Design review of an antibody Fv against a Burkholderiaceae DUF4115 domain-containing protein

The binder covers a patch of strands and adjoining loops on a DUF4115 domain-containing protein from Burkholderiaceae. A tryptophan and a leucine give the strands a hydrophobic surface, with aspartate, arginine and glutamate side chains nearby. Every structure and effect on binding described here is a computed estimate, presumably reasonable but not measured.

Target sequence: RAGVSAAAPAQPASVAVAAGQSMVELKVKQDSWFSVRDKSGKELFSGLVRGGEAKQVAGDGPFKVTIGNKAGLDTVAFDGKPVDPAKYSAARGNVARFTLP

Starting Fv: VH: EVQLVESGAEVKKPGSSVKVSCKASGGTSGLRRDTWVRQAPGQGLEWVGGFLLNVDLANYAQKFQGRVTITADESTSTAYMELTSLTSEDTAVYYCARYVSSDDIREYPWGQGTLVTVSS VL: DIQLTQSPSSLSASVGDRVTITCQASQDISKYLNWYQQKPGKAPNLLIYDASKLQTGVPSRFRGSGSGTDFTFTISSLQPEDIATYYCQQDNMKPSTFGQGTRLEIK

Predicted starting complex, target first:
Amino acid sequence: RAGVSAAAPAQPASVAVAAGQSMVELKVKQDSWFSVRDKSGKELFSGLVRGGEAKQVAGDGPFKVTIGNKAGLDTVAFDGKPVDPAKYSAARGNVARFTLP
Amino acid sequence: EVQLVESGAEVKKPGSSVKVSCKASGGTSGLRRDTWVRQAPGQGLEWVGGFLLNVDLANYAQKFQGRVTITADESTSTAYMELTSLTSEDTAVYYCARYVSSDDIREYPWGQGTLVTVSS
Amino acid sequence: DIQLTQSPSSLSASVGDRVTITCQASQDISKYLNWYQQKPGKAPNLLIYDASKLQTGVPSRFRGSGSGTDFTFTISSLQPEDIATYYCQQDNMKPSTFGQGTRLEIK
Repeated sequence: RAGVSAAAPAQPASVAVAAGQSMVELKVKQDSWFSVRDKSGKELFSGLVRGGEAKQVAGDGPFKVTIGNKAGLDTVAFDGKPVDPAKYSAARGNVARFTLP
Repeated sequence: EVQLVESGAEVKKPGSSVKVSCKASGGTSGLRRDTWVRQAPGQGLEWVGGFLLNVDLANYAQKFQGRVTITADESTSTAYMELTSLTSEDTAVYYCARYVSSDDIREYPWGQGTLVTVSS
Repeated sequence: DIQLTQSPSSLSASVGDRVTITCQASQDISKYLNWYQQKPGKAPNLLIYDASKLQTGVPSRFRGSGSGTDFTFTISSLQPEDIATYYCQQDNMKPSTFGQGTRLEIK
């Protein structure tokens, strides 16, 4: 990524991921609710991600994910790789609920 | 600008229930979170619970789990908090608060507080 | 649950003084800490959200900083109307929690 360094990402440092855990990242263009539950059903995060920002959540997958403003969504990533939009774009309405991986 | 108006003060007996309402004067449409916070006389703020309307997600503080229900009526822009099995330790001012966002406008209005007194 | 410990529990200061209040979280809460002002007989009022962002209409003498577990709230030049109790609140994990409060008085 030599040429990409001139367009360095504006996002903050990533969350530390423990060995054997996974990470989900949500980037939004508009404020959105974001909720992530781990494999045991424990809520790892539930709250607001402000437009223009990102939120990273680490834990024991698979994750149950809720995104409260789908229209304001920029990207969703799992372990650093973009999630297939089919996971969340097919649902009607402005709320997406899906599992990762 | 959104303003929240809560229902009037209440005096309750131990073992009864109370339901406090919180109505917004205007605004709505975008993201909305309803929050309930209480304050016993001379004490600090205590989070009771919250409700993320857009995703139908409620969370309650553990000490209230099973006794509190937070609901909303979108058509009247009203939030409710019902607390059951009251004891004297539930005597407090109960505040409603909201996060309301629409495009670039974010507001964090608070109600004036509702005094609930629990005495035999 | 995440505990927030404010320091000091109370303080007195003179008009014009710089006032500093700290809030320490029992776990990493990233930047998701808010500061509220509550005047006697009134509802709390949000001053600062996300550790350092000033809410609309709040005077610029109020400032917040920090991330992780250690957060600071500062009033650069204390005014008579700043007599209040100040609370930190974390909103990173549910249940949300408040610090125990810091009562600020004018000498």

Binder residues carry H: or L: for the heavy or light chain, and target residues have no prefix. Numbering is sequential along each chain and follows no antibody scheme. Each mutant is built on and compared with the template, the best design so far.

The first mutant is H:Y99→K/H:R106→H/L:N92→K. In CDR-H3, H:Y99 hydrogen-bonds to D31 and rests against W33 and L48, while H:R106 forms a salt bridge with D31. In CDR-L3, L:N92 hydrogen-bonds to K55. The predicted verdict is a large loss. No reliable pose emerges, but giving up an aromatic ring and the salt bridge together is a plausible cause.

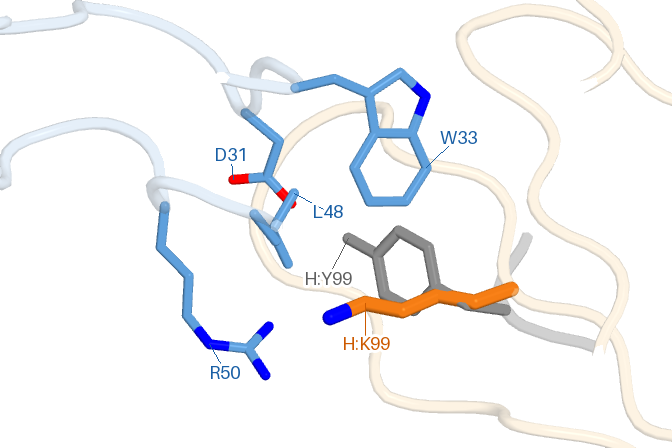
H:Y99→K is laid onto the earlier pose beside D31, W33, L48 and R50, with the old side chain gray, the new one orange and target residues blue. The close-ups each come from a single predicted structure, whose polar contacts are dashed; the text goes by what most predictions agree on, which may be fewer bonds.

H:V55→Y/L:Y49→V/L:N92→H changes a CDR-H2 valine lying against W33, T66 and V95, a framework tyrosine against R50, and the partner of K55. It is flagged as probably looser than the template. Its placement is uncertain, so crowding at H:55 and lost packing around R50 are only possibilities.

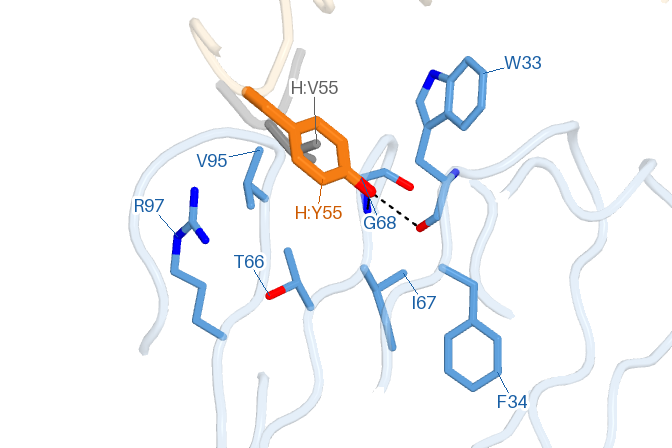
H:V55→Y is shown among W33, T66, V95 and R97.

In H:S29→G/H:D56→E/H:Y99→F, the first two positions, in CDR-H1 and CDR-H2, have no stable target contact, while H:Y99 meets D31, W33 and L48. The mutant is predicted to bind much better and becomes the template. H:F99 keeps the packing against W33 and L48, and H:S101 now supplies a hydrogen bond to D31. The tyrosine hydroxyl thus seems dispensable, though no single substitution can take the credit.

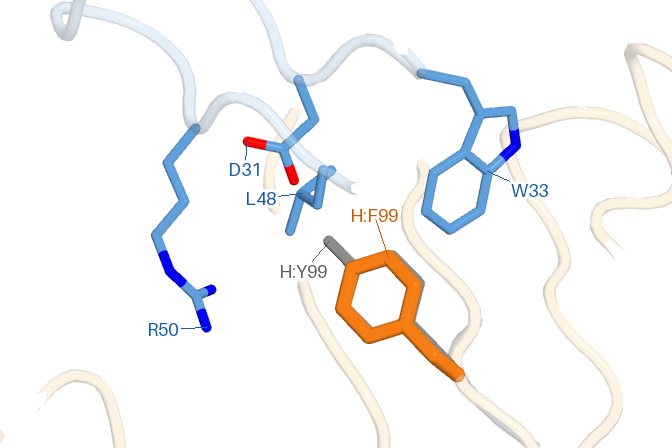
H:Y99→F is shown with D31, W33, L48 and R50.

L:Y32→F removes the hydroxyl from a CDR-L1 ring that leans on K55. In silico, this should lower affinity. The phenylalanine only grazes K55, and L:K53 comes close to the similarly charged R50, so the hydroxyl may help seat the light chain in this pose.

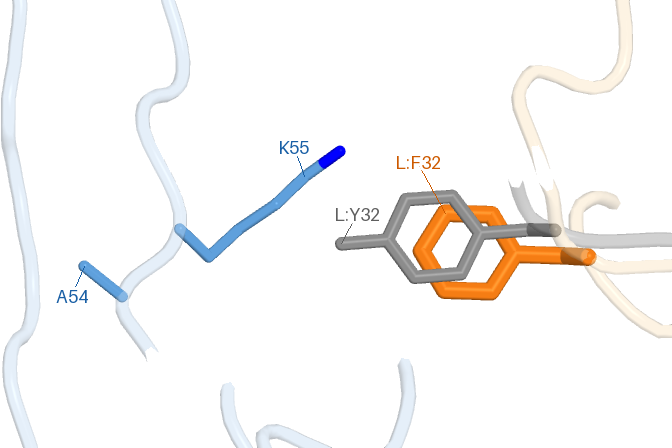
L:Y32→F is shown beside A54 and K55.

H:D103→A trims a CDR-H3 aspartate that just brushes Q30. The computed verdict is a gain, and the substitution is kept. Alanine touches Q30 just as lightly, but the pose shifts. H:N54 now sits against G68 and hydrogen-bonds to its backbone, and H:L31 reaches N69. In exchange, H:L31 and H:R33 leave W33, and H:V55 loses its backbone hydrogen bond to R97. Less negative charge in the loop facing D31 may favor this arrangement, although the local contacts do not explain it.

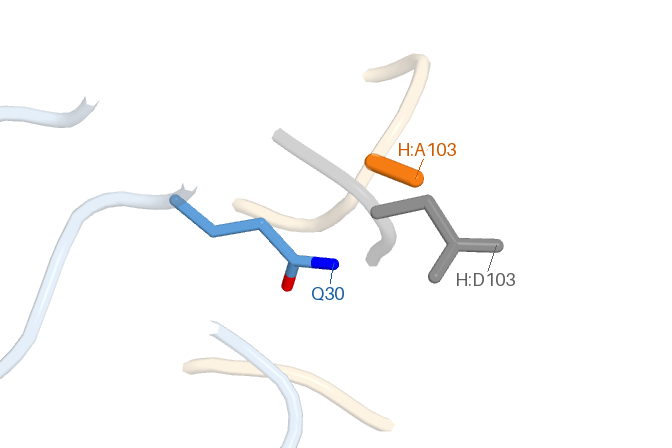
H:D103→A is shown near Q30, with the old binder laid onto the new pose.

H:L52→R/H:L57→I/H:S102→H replaces two CDR-H2 leucines resting on W33 and a CDR-H3 serine at the edge of Q30. The prediction flags it as probably looser than the template. H:R52 still meets W33 and hydrogen-bonds to S46, but H:I57 makes only glancing contacts and H:H102 none that last. The binder shifts and gives up G68 and N69, which may outweigh the new bond.

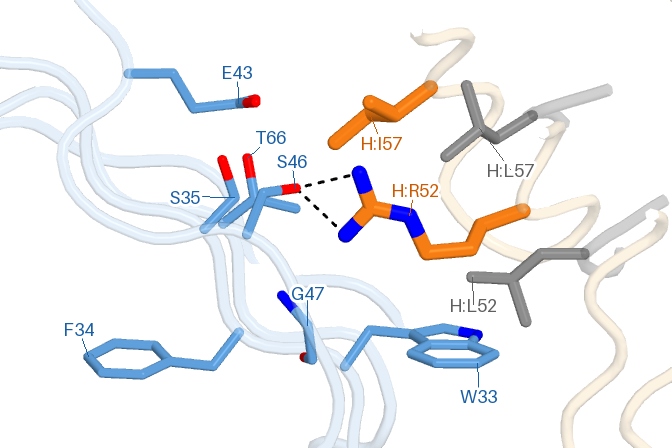
H:L52→R/H:L57→I is shown with W33, S35, E43, S46 and T66.

H:G30→S/H:S102→N/L:Y49→L alters a CDR-H1 glycine skimming N69 and N94, the serine near Q30, and the tyrosine against R50. The mutant is expected to bind much worse. Neither L:L49 nor H:N102 holds a contact, and a shift in pose takes H:N54 off G68. Leucine may be a poor replacement for a flat ring against arginine, but that effect is not isolated.

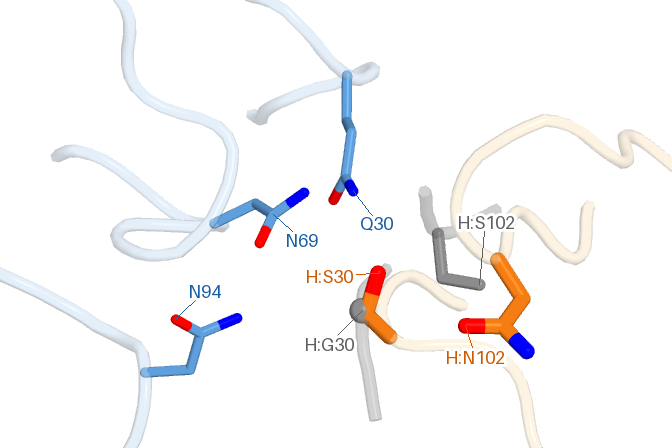
H:G30→S/H:S102→N is shown with Q30, N69 and N94.

H:R106→L/H:Y108→F changes the CDR-H3 residues that form a salt bridge with D31 and a hydrogen bond with R50, respectively. In silico, affinity should fall sharply. There is no dependable pose to inspect, but neither new side chain can make those polar interactions, which likely matters.

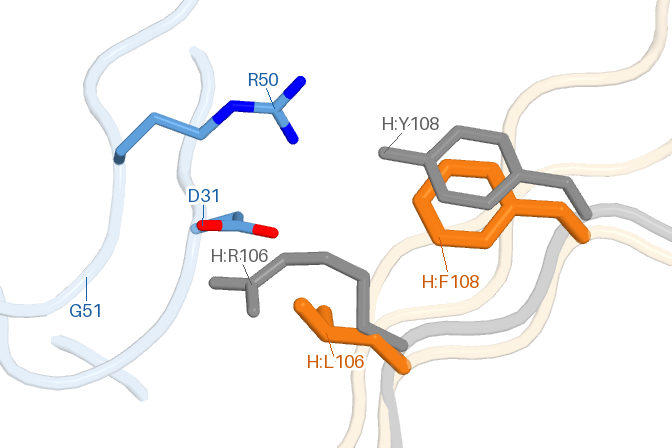
H:R106→L/H:Y108→F is laid onto the earlier pose beside D31, R50 and G51.

H:L52→I/H:S101→D replaces a leucine on W33 and the serine bonded to D31. The modelled verdict is a loss. H:I52 retains W33, while H:D101 meets Q30 and bonds to the backbone of D31, bringing two negative charges together. The light chain gains contacts with R50 and E53, but H:Y108 lets go of R50 and H:V55 of V95. Repulsion at D31 is a reasonable suspect.

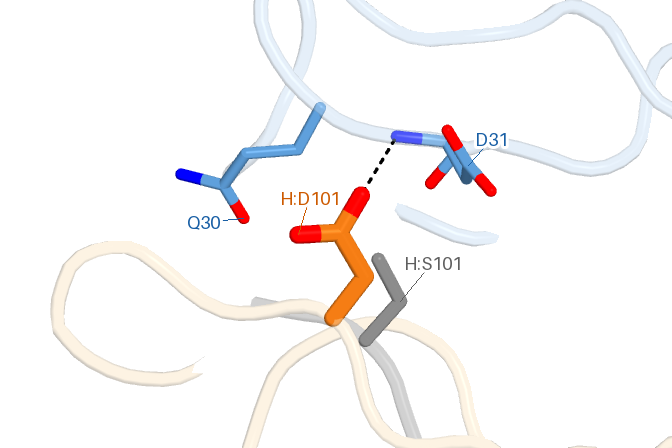
H:S101→D is shown beside Q30 and D31.

L:Y32→F/L:M93→L involves two neighbors of L48. In the current template, L:Y32 lies against L48 and hydrogen-bonds to its backbone, and L:M93 in CDR-L3 touches both W33 and L48. The pair is flagged as probably tighter in the prediction and becomes the template. Both new residues keep the packing, and L:N92 gains a backbone-to-backbone hydrogen bond with L48. Since L:Y32→F alone fares worse in the earlier pose, the difference could come from the leucine, the ring's new surroundings, or both.

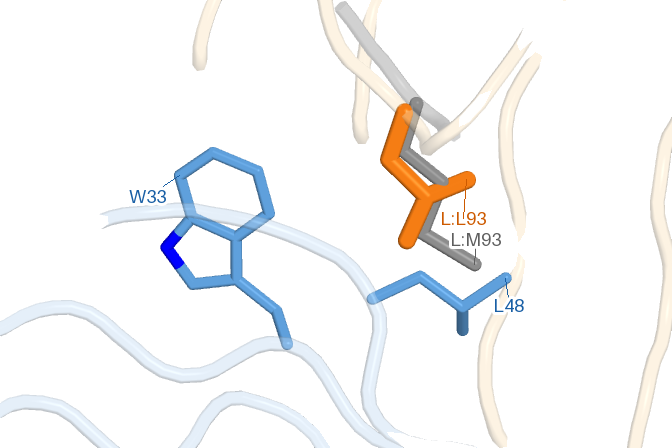
L:M93→L is shown with W33 and L48.

H:S102→T/H:I105→G changes two CDR-H3 residues, the first grazing Q30 and the second without a stable contact. The mutant is predicted to bind far worse. Little changes in their own contacts, yet packing is lost between H:F99 and D31, L:F32 and L48, and L:D50 and R50. Glycine may loosen a loop that supports neighboring contacts on both chains.

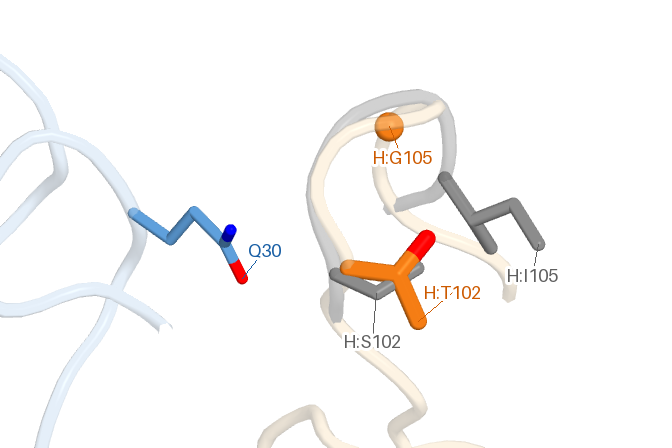
H:S102→T/H:I105→G is shown with Q30.

H:L53→I/H:I105→G pairs the same glycine with a CDR-H2 substitution, and neither original residue steadily touches the target. In silico, this should greatly lower affinity. The G68 and N69 contacts give way to earlier ones with W33 and R97. An indirect effect on loop shape seems likely, from either substitution.

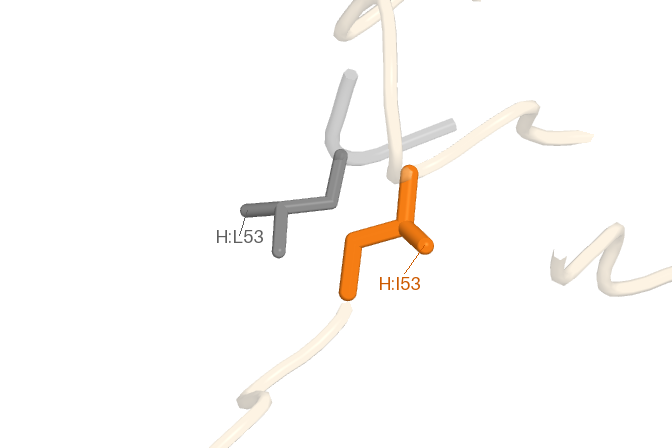
H:L53→I is shown with no target residue close enough to draw.

H:L53→I/H:D104→Y also changes two positions that lack lasting target contacts. The computed verdict is a large loss. The new side chains find no partner, and the pose again shifts toward W33 at the expense of G68 and N69. A β-branched residue next to H:N54 could disturb its loop, but H:L53→I is never tested alone.

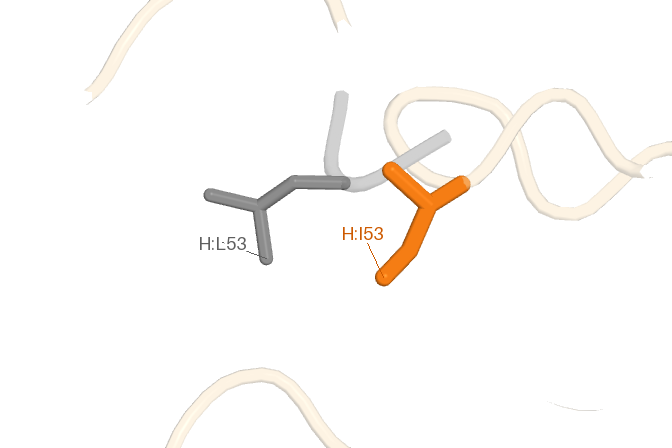
H:L53→I is shown in this mutant, again with no target residue in drawing range.

H:N54→R replaces the CDR-H2 asparagine that sits against G68 and bonds to its backbone. The prediction flags it as probably far looser than the template. No trustworthy pose results. A short amide likely suits this close approach to the backbone better than a long, charged side chain does.

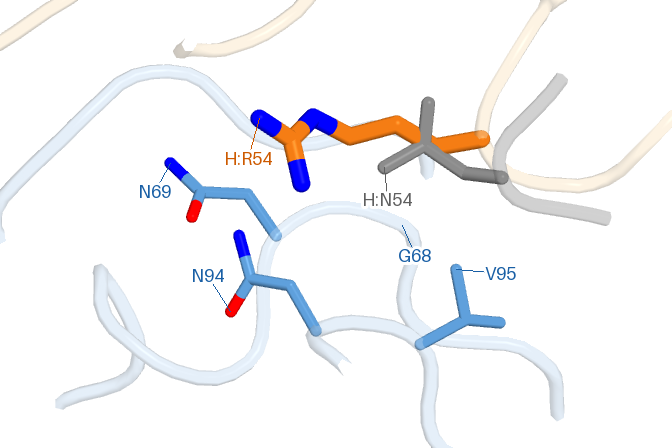
H:N54→R is shown with G68, N69, N94 and V95.

H:F99→V/H:R106→S/L:Y49→I exchanges the ring now against D31, the arginine paired with D31, and the ring against R50. The mutant is expected to bind much worse. It cannot be placed with confidence, plausibly because the smaller side chains withdraw support from D31 and R50 at once.

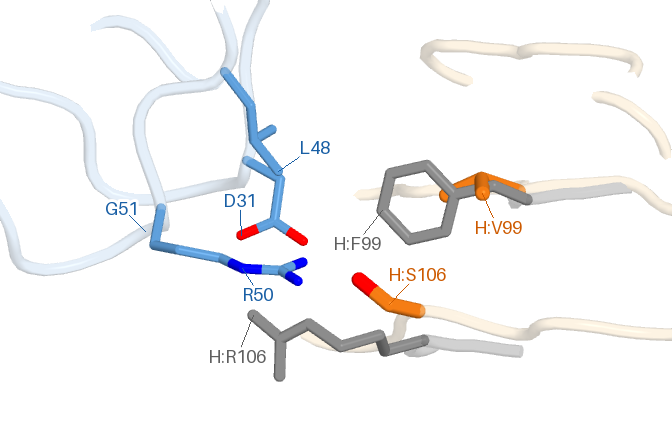
H:F99→V/H:R106→S is laid onto the earlier pose beside D31, L48, R50 and G51.

The best design carries H:S29→G/H:D56→E/H:Y99→F/H:D103→A/L:Y32→F/L:M93→L. It is predicted to bind far better than the starting Fv, and its interface is modelled with confidence.

Final Fv: VH: EVQLVESGAEVKKPGSSVKVSCKASGGTGGLRRDTWVRQAPGQGLEWVGGFLLNVELANYAQKFQGRVTITADESTSTAYMELTSLTSEDTAVYYCARFVSSADIREYPWGQGTLVTVSS VL: DIQLTQSPSSLSASVGDRVTITCQASQDISKFLNWYQQKPGKAPNLLIYDASKLQTGVPSRFRGSGSGTDFTFTISSLQPEDIATYYCQQDNLKPSTFGQGTRLEIK

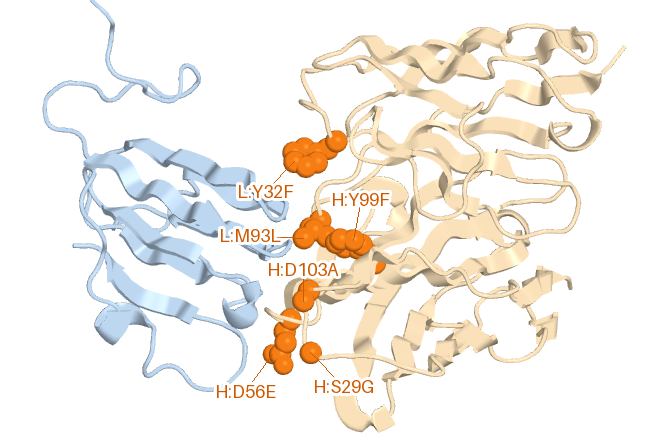
The whole final complex is shown with the target pale blue, the binder pale orange and the side chains that differ from the start as orange spheres.

The predictions favor a binder that covers W33 and L48 with moderately sized hydrophobic side chains. H:L52, H:V55 and H:L57 lie on W33, L:F32 lies on L48, and L:L93 spans both. Hydrogen bonds to the target backbone border this patch, from a compact asparagine at H:54 to G68, from L:N92 to L48 and from L:K94 to S46.

The charged residues call for complementary partners. D31 is best served by arginine at H:106, a small neutral hydrogen-bond donor at H:101 and phenylalanine at H:99. R50 takes tyrosines at L:49 and H:108 and an aspartate at L:50, while E53 pairs with L:K31 and L:K53. At H:103, alanine is preferred to aspartate.

The predictions argue against arginine at H:54. On the less direct evidence of combined substitutions, they also disfavor an acid at H:101, a nonaromatic residue at H:99, and replacement of H:R106 or L:Y49. H:L53 and H:I105 are best kept too, since they may shape the binding loops even without a steady hold on the target.